# A two-helix minibinder against dihydrofolate reductase

The target, a dihydrofolate reductase from Bacillota: MKRKVILYISQSLDGFISDNKGSVDWILGNNKEYIGDYGYNNFIKNIDTIILGANTYKQIKNELSPDKWVYEDLQSYVLTNEKIKDTINIKYVNINIKELINRLQQEKGKNIWICGGANLVNQCIKENLIDEYQITTVPVILGNGIRLFEENNKKIRLELKEIKEENGLIMGIYAKR

The starting binder, 63 residues long: MAKKLSKREQLAIAEQRYDRVEKALEKLRKSGNPDSAFIYMSFMFMLDYLERAIARLRRALRS

The two are predicted to dock like this:
Amino acid sequence: MKRKVILYISQSLDGFISDNKGSVDWILGNNKEYIGDYGYNNFIKNIDTIILGANTYKQIKNELSPDKWVYEDLQSYVLTNEKIKDTINIKYVNINIKELINRLQQEKGKNIWICGGANLVNQCIKENLIDEYQITTVPVILGNGIRLFEENNKKIRLELKEIKEENGLIMGIYAKR
Amino acid sequence: MAKKLSKREQLAIAEQRYDRVEKALEKLRKSGNPDSAFIYMSFMFMLDYLERAIARLRRALRS
């Protein structure tokens, strides 16, 4: 079975993945005391590989979790031009994302998660490298911020495969045609 | 590849991981970094998963 390249991300109703301040407090359903995983367990069990850009990697490694890599159960690939020695969990690569994806899709395995940041995600969208868009729409209008889909992207036709609602969030899975 | 771990060992590992992810999430909320949105939900859900796993392991060790 071919490994899928998956974008798994939340956006506001009006299409922003971040506000102008980089806050995350807006990512909240109807009931703030709700307890649930919004389908994350089902998503993550089908993933064995995560791809990150250098800036997102540095935030995690240097600021958020310097003592131990947070994605312990995944094979991580970090796109960077820095020469850093691989660890058991993290490979550092200086190739373009299309070439990396081609290599990974020649291997057997579970699905591949495109984590971020915005530059990596935008490049994957522009080059039509995403096989499944797993988009959670949060019930908020942010009004400004960083868009998930930049202007002037090529049209990409999708097929809705699944939709779920949980605590006011709408979780859609769209496959590339 | 992983050796079979006792339930006590599993609990200790889960508790340590919970502490690390919880602290990471606290830093993330204060960060102001635009990349935070890409990892935020995964940190939230790791905590939720770990909390439930810890509860299950604690129950199993009490019986």

The binder's second helix lies along a largely nonpolar surface that includes the target's Ile9, Ile17, Ile27, Tyr40 and Trp113. Its first helix crosses the target's Leu64 toward the acidic Glu72 and Asp73, and the connecting loop sits near the target's Thr56 and Gln59.

All structures and effects on binding described here come from computation, not experiment. Each design is compared with the template, the best sequence up to that point. Replaced residues are always the binder's, and their contact partners are the target's.

## The second helix and its ends

The first design combines Ser42→Arg, Phe43→Met and Tyr49→Phe. Ser42 nestles among the target's Tyr40, Tyr71 and Trp113, hydrogen-bonding to Tyr71. Phe43 rests on Leu64 and Val70, while Tyr49 grazes Asn41. Predicted binding is greatly reduced, and the binder cannot be placed reliably. A long, charged arginine probably overfills serine's niche.

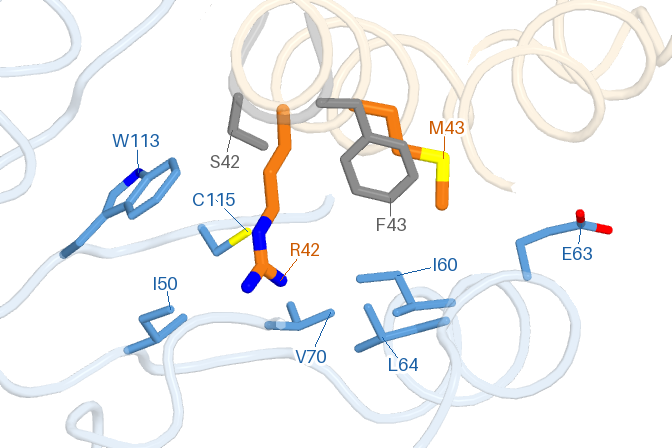
Ser42→Arg and Phe43→Met near the target's Leu64, Val70 and Trp113, with old side chains gray, new ones orange and target residues blue. Here and below, any dashes link polar atoms that lie close in one sampled model; the text goes by what most predictions agree on, which may be fewer bonds.

Next come Arg17→Asn, Asn33→Gln, Phe38→Gly and Met41→Ile. Arg17 forms salt bridges with Glu72 and Asp73, Asn33 touches Gln59, Phe38 fills space by Ile9, Ile17 and Ala118, and Met41 meets Ile27. This design ranks far worse, again without a trustworthy binding position. Giving up both a positive charge and a large hydrophobic side chain is a plausible cause.

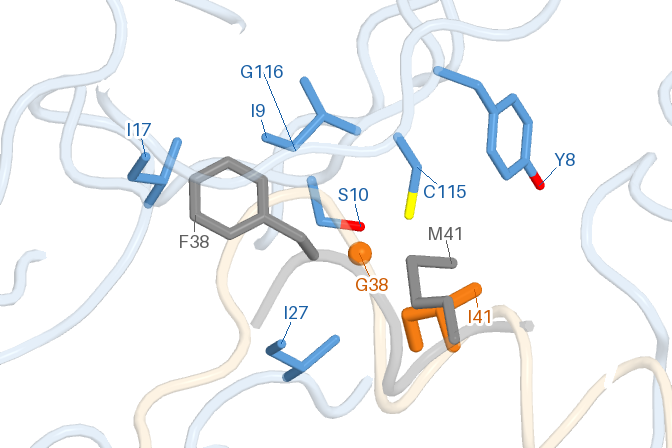
Phe38→Gly and Met41→Ile, overlaid on the earlier pose, near the target's Ile9, Ile17 and Ile27.

Another design carries Arg29→Glu, Asp35→Glu, Asp48→Asn and Tyr49→Ser. Asp35 hydrogen-bonds to Thr56. The others make only glancing contact: Arg29 with Val24, Asp48 with Ile35 through Asp37, and Tyr49 with Asn41. Predicted affinity is higher, and this becomes the template. Asn48 settles against that target loop and hydrogen-bonds to the Gly36 backbone, Ser49 meets Asp37, and Glu35 still bonds to Thr56. Removing a negative charge beside the target's Asp37 may help, though no replacement is tested alone.

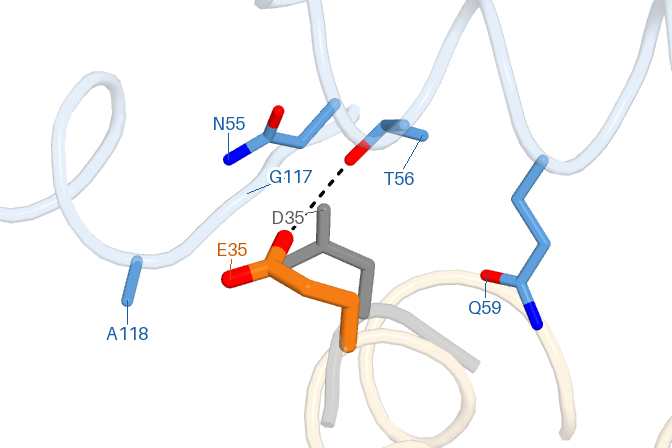
Asp35→Glu beside the target's Thr56, Gln59 and Ala118.

## Around the target's Val70 and Ile60

Val21→Tyr, Asn33→Thr, Phe43→Ile and Met46→Phe arrive together. In the template, Val21 skims Val70 and Asn33 skims Gly22 and Gln59. Phe43 lies against Val70 and Tyr71, and Met46 against Tyr40 and Val70. The set is predicted to be strongly deleterious. Tyr21 gains a hydrogen bond to the Val70 backbone, but Ile43 loses steady contact and Phe46 keeps only Tyr40. Isoleucine may be too short to cover the patch that phenylalanine reaches.

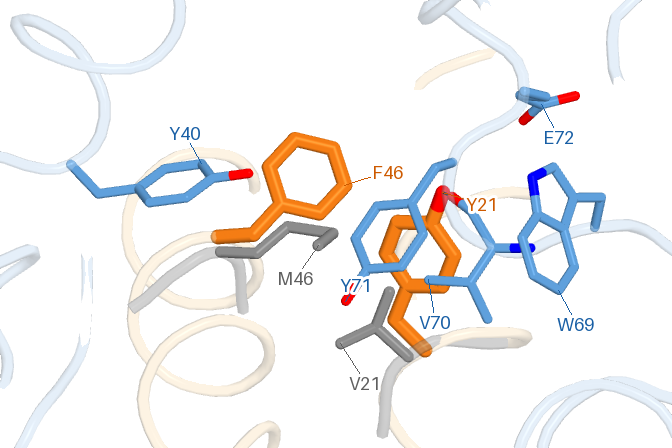
Met46→Phe and Val21→Tyr near the target's Tyr40, Val70 and Tyr71.

The following design pairs Asn33→Thr with Glu35→Gln, Ile39→Pro and Arg52→Tyr. Besides the marginal Asn33, these alter Glu35's bond to Thr56, Ile39's contact with Ile60 and Arg52's with Gly36. It ranks much worse. Gln35 loses the hydrogen bond, although Pro39 still touches Ile60 and Tyr52 spreads over Ile35 through Asp37. Proline lacks a backbone NH and may distort the second helix.

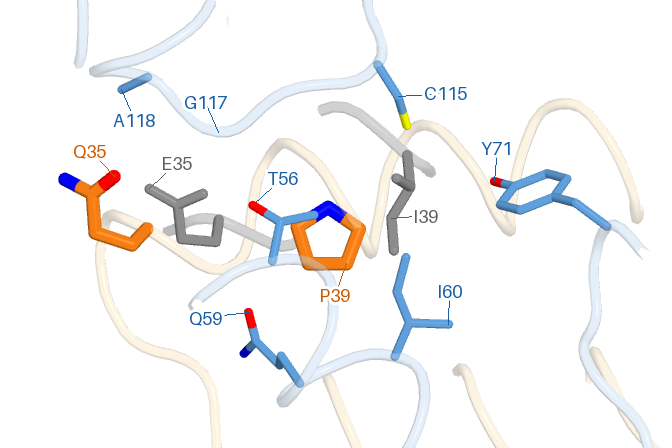
Ile39→Pro and Glu35→Gln near the target's Thr56, Gln59 and Ile60.

Arg20→Leu, Gly32→Phe and Phe43→Arg follow. Arg20 pairs with Glu72 while lying close to the like-charged Lys68, Gly32 brushes Lys21 and Gly22, and Phe43 covers Val70 and Tyr71. Predicted affinity is lower. Leu20 meets Leu64 and Lys68, Phe32 reaches Ser18, Gly22 and Val24, and Arg43 forms a salt bridge with Glu63. These gains apparently fail to offset the lost Glu72 bridge and the binder's Ala24, Lys27 and Leu28 coming away from Leu64.

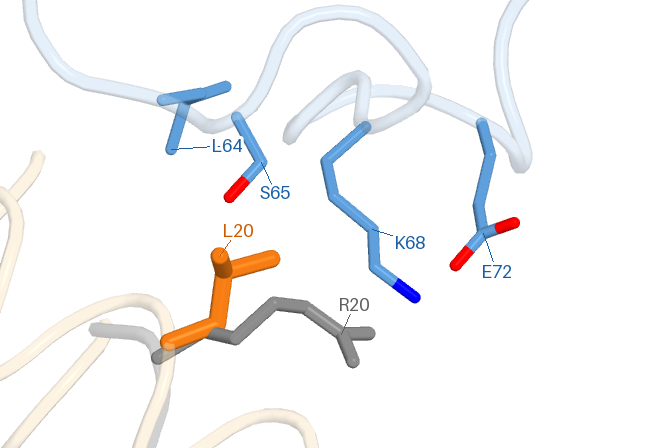
Arg20→Leu among the target's Leu64, Lys68 and Glu72.

## The connecting loop and the central groove

The next replacements are Ala24→Ile, Pro34→Arg and Phe38→Met. Ala24 touches Leu64, Pro34 touches Gly22 and Ile146, and Phe38 sits among Ile9, Ile17, Gly116 through Ala118, and Val121. Predicted binding is improved, so all three enter the template. Ile24 spans Leu64, Ser65 and Val70, Arg34 hydrogen-bonds to Ser18 and Asn20, and Met38 retains Ile17, Gly117 and Ala118. Fuller hydrophobic coverage at position 24 is a reasonable explanation, but the credit cannot be divided.

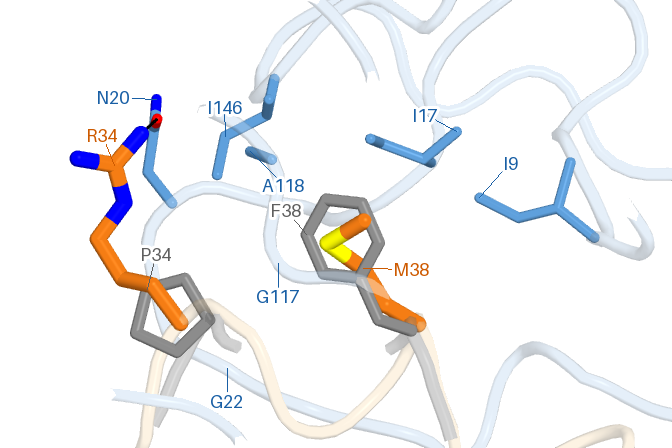
Phe38→Met and Pro34→Arg near the target's Ile17, Asn20, Ala118 and Ile146.

Lys27→Arg, Ile39→Leu and Ser42→Thr are then applied. Lys27 hydrogen-bonds to the backbone of Glu63 and Leu64, Ile39 leans on Ile60, and Ser42 on Trp113. The combination is predicted to be neutral, and the template stays. Arg27 keeps the Leu64 bond, Leu39 adds Thr56 and Thr42 adds Tyr8, while the binder's Met41 loses contacts. Each replacement preserves the original chemistry, which probably explains the tolerance.

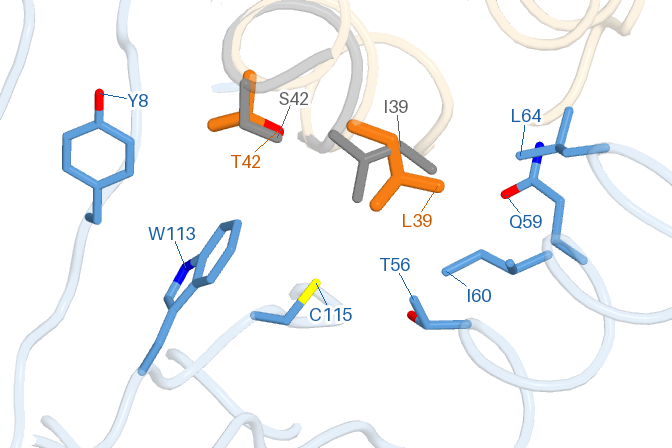
Ile39→Leu and Ser42→Thr near the target's Tyr8, Ile60 and Trp113.

Another design brings Glu35→Ala, Tyr40→Lys, Met46→Leu and Asn48→Lys. Glu35 now bonds to the Ala118 backbone, and Asn48 to that of Gly36. The binder's Tyr40 covers Val24 and Ile27, and Met46 touches the target's Tyr40. Predicted affinity is much lower. Both hydrogen bonds vanish, Lys40 leaves Ile27, and Leu46 moves to Val70 and Tyr71. The binder shifts and loses Arg17's salt bridges, suggesting that these residues jointly hold it in register.

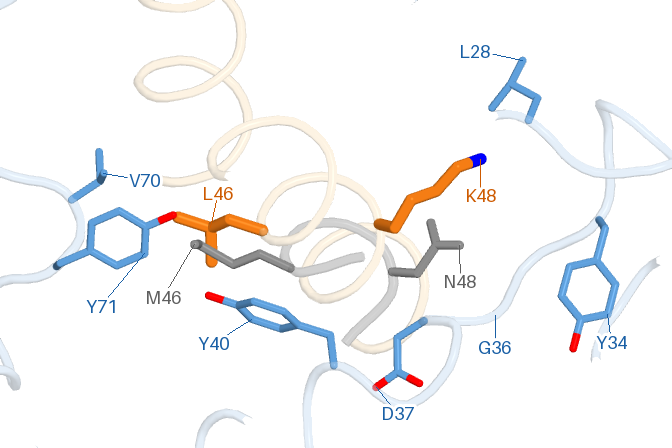
Asn48→Lys and Met46→Leu near the target's Gly36, Asp37, Tyr40 and Val70.

In the design with Ser36→Gln, Met44→Ile and Met46→Tyr, the original serine hydrogen-bonds to Gln59, Met44 grazes Ile27, and Met46 meets the target's Tyr40. These changes are predicted to be very harmful. Gln36 makes no such bond, Ile44 has no lasting contact, and Tyr46 keeps the same partner. Serine is well suited to the start of a helix, and glutamine may be too long here.

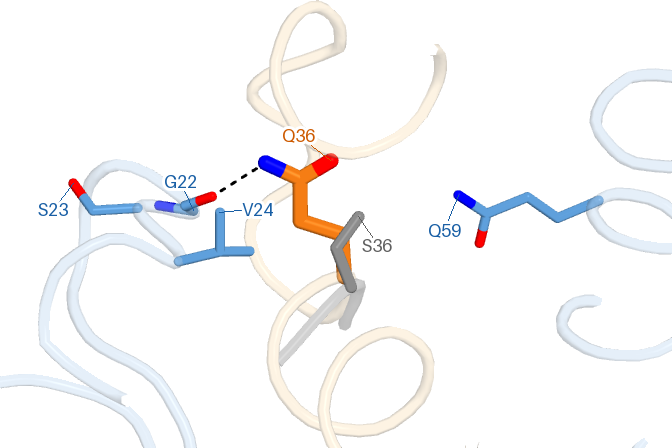
Ser36→Gln near the target's Gly22, Val24 and Gln59.

## The edge at the target's Glu63 and Leu64

Lys27→Glu, Gly32→Phe, Asn33→Ser and Glu35→Asp come next. Lys27 bonds to the Glu63 and Leu64 backbone, Gly32 brushes Lys21 and Gly22, Asn33 touches Gln59, and Glu35 bonds to Ala118. The design ranks worse. Asp35 preserves its bond and Phe32 reaches Ser18 and Gly22, but Ser33 and Glu27 hardly engage. Glutamate cannot donate hydrogen bonds to backbone carbonyls as lysine can, and Glu63 may repel it.

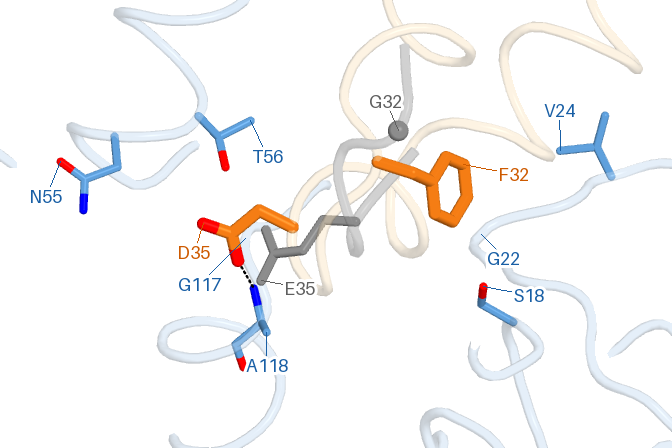
Glu35→Asp and Gly32→Phe near the target's Ser18, Gly22 and Ala118.

A further design holds Arg20→Ala, Lys27→Asp, Asn33→Gln and Asn48→Ser. The original residues engage Glu72, the Glu63 and Leu64 backbone, Gln59, and Ile35 through Asp37, respectively. Predicted binding is reduced. Gln33 gains a hydrogen bond to Glu63, and Ser48 still bonds to Gly36 but loses the surrounding packing. Ala20 and Asp27 contribute almost nothing, so the loss of positive charge facing an acidic edge is a likely cause.

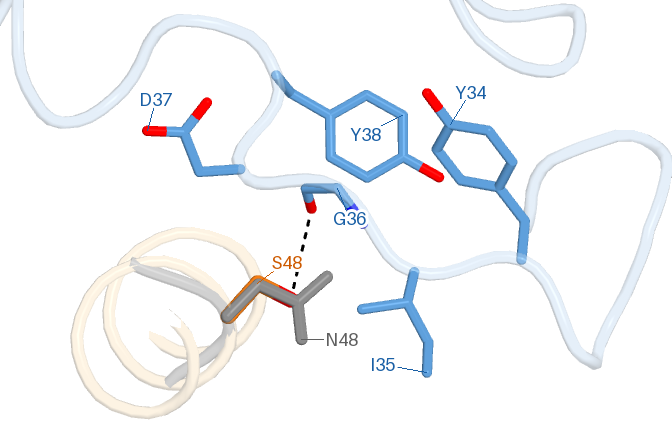
Asn48→Ser beside the target's Ile35, Gly36 and Asp37.

Lys23→Arg, Lys27→Arg and Asn33→Lys change one residue with no steady partner, one bonded to the Glu63 and Leu64 backbone, and one touching Gln59. Predicted binding is essentially unchanged, and they are not carried forward. Arg23 stays unengaged, Arg27 bonds to Leu64, and Lys33 forms a salt bridge with Glu63. The binder's Ser31 switches from Glu63 to Gln59, so the new bridge may merely substitute for an old interaction.

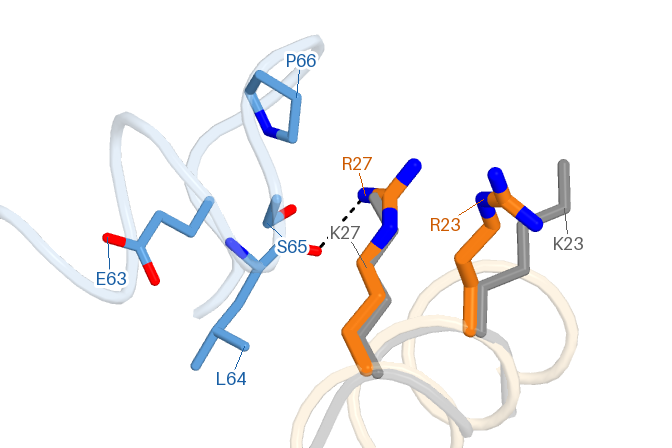
Lys27→Arg and Lys23→Arg near the target's Glu63, Leu64 and Ser65.

## Around the target's Ile17 and Tyr40

Arg17→Lys, Ser36→Asn, Met38→Glu and Ile39→Leu are tried together. Arg17 bridges Glu72 and Asp73, Ser36 bonds to Gln59, Met38 lies against Ile17, Gly117 and Ala118, and Ile39 against Ile60. The set is predicted to be deleterious. Asn36 and Leu39 keep their partners, and Lys17 trades Glu72 for the Val70 backbone. Glu38 touches only Ile9, and placing a charge in this nonpolar pocket is probably costly.

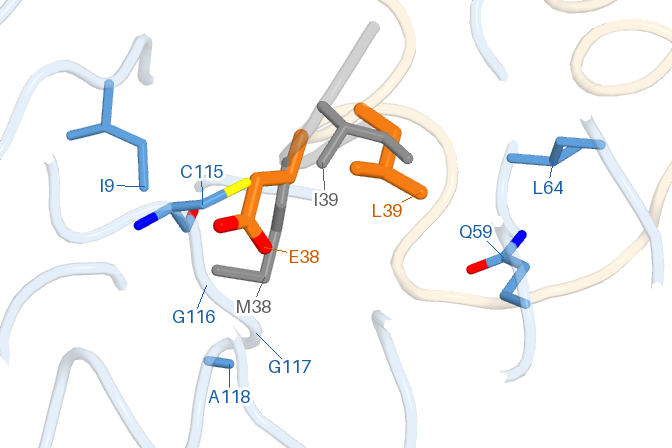
Met38→Glu and Ile39→Leu near the target's Ile9, Leu64 and Gly117.

Then come Glu29→Lys, Gly32→Ser, Ala37→Arg and Tyr40→Leu. Glu29 touches Val24, Gly32 skims Lys21 and Gly22, Ala37 tucks against Ser18 and Trp26, and the binder's Tyr40 covers Val24 and Ile27. Predicted affinity falls. Lys29 keeps Val24, Ser32 has no steady partner, Arg37 trades Trp26 for Gly22, and Leu40 loses Ile27. The smaller leucine may leave hydrophobic surface uncovered, while arginine may crowd the loop.

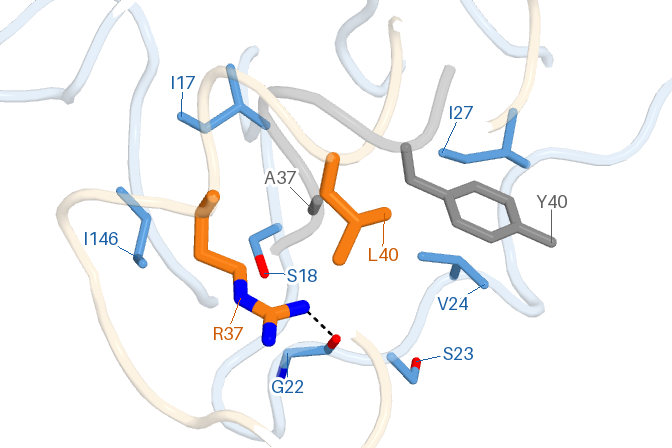
Ala37→Arg and Tyr40→Leu near the target's Ser18, Gly22, Val24 and Ile27.

Lys27→His, Ser42→Val, Phe45→Ile and Asn48→Glu make up another design. Lys27 bonds to the Glu63 and Leu64 backbone, Ser42 touches Trp113, Phe45 meets the target's Tyr38, Tyr40 and Leu169, and Asn48 bonds to Gly36. It ranks far worse. His27 turns to Gln59, Val42 adds Tyr8 and Tyr40, Ile45 loses Leu169, and Glu48 loses its hydrogen bond. Returning an acid to the neighborhood of Asp37 likely contributes.

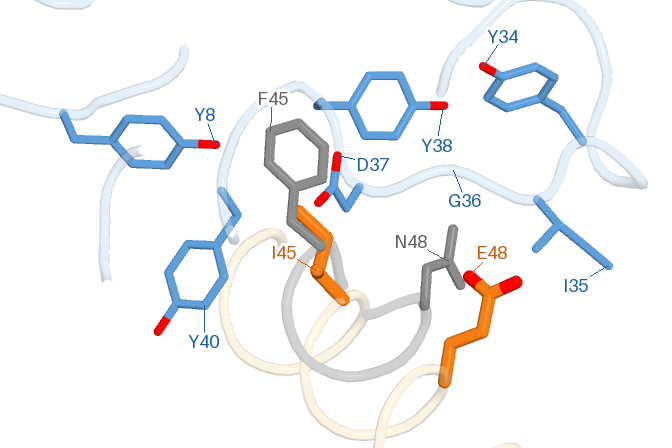
Phe45→Ile and Asn48→Glu near the target's Gly36, Asp37, Tyr38 and Tyr40.

With Arg34→Pro, Ala37→Gly and Met46→Gln, the original residues contact Ser18, Asn20 and Ile146; Ser18 and Trp26; and the target's Tyr40, respectively. The replacements are predicted to be harmless but bring no gain. Pro34 keeps the backbone bond to Ser18, Gly37 makes only faint contacts, and Gln46 still meets Tyr40. Arg34's side chain therefore seems dispensable, and glutamine may mimic methionine's slender shape.

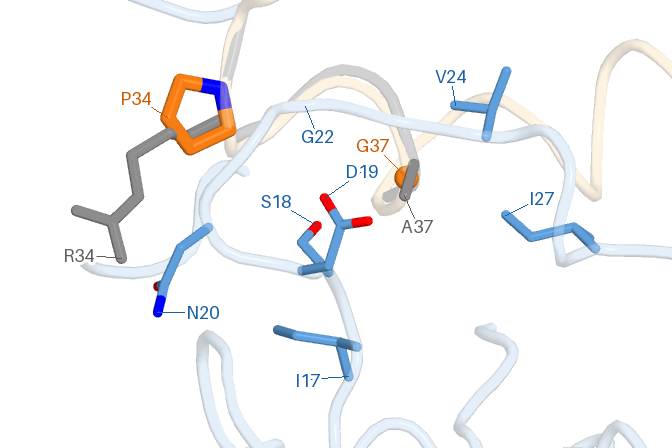
Arg34→Pro and Ala37→Gly near the target's Ser18, Asn20 and Gly22.

## What the target wants

The best design carries Ala24→Ile, Arg29→Glu, Pro34→Arg, Asp35→Glu, Phe38→Met, Asp48→Asn and Tyr49→Ser. It ranks better than the start, with a confidently predicted interface.

Its sequence: MAKKLSKREQLAIAEQRYDRVEKILEKLEKSGNRESAMIYMSFMFMLNSLERAIARLRRALRS

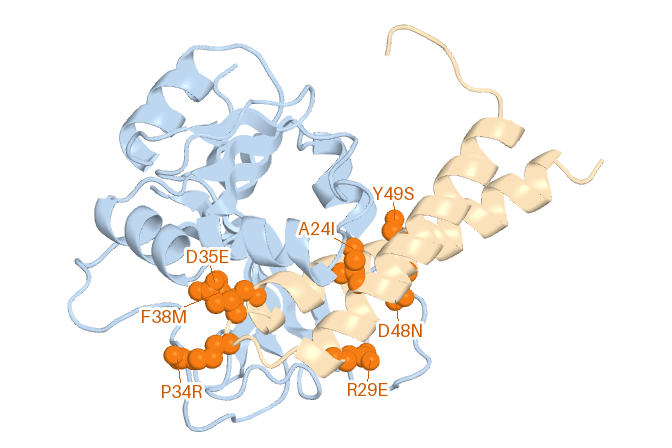
The final complex, with the target pale blue, the binder pale orange and side chains that differ from the start as orange spheres.

Because the replacements come in groups, preferences at single positions are inferences. The predictions favor a hydrophobic core on the binder: isoleucine at 24, methionine or phenylalanine at 38, isoleucine or leucine at 39, and aromatic rings at 40, 43 and 45. They favor small residues at 32, 36, 37 and 42, and a slender, flexible one at 46.

Around that core, they favor arginines at 17 and 20 facing the target's Glu72 and Asp73, and lysine or arginine at 27 by its Glu63. An acidic residue at 35 and asparagine at 48 supply hydrogen bonds to the target's backbone. They argue against acids at 27, 38 or 48, arginine at 42, proline at 39, and stripping the side chain from position 38.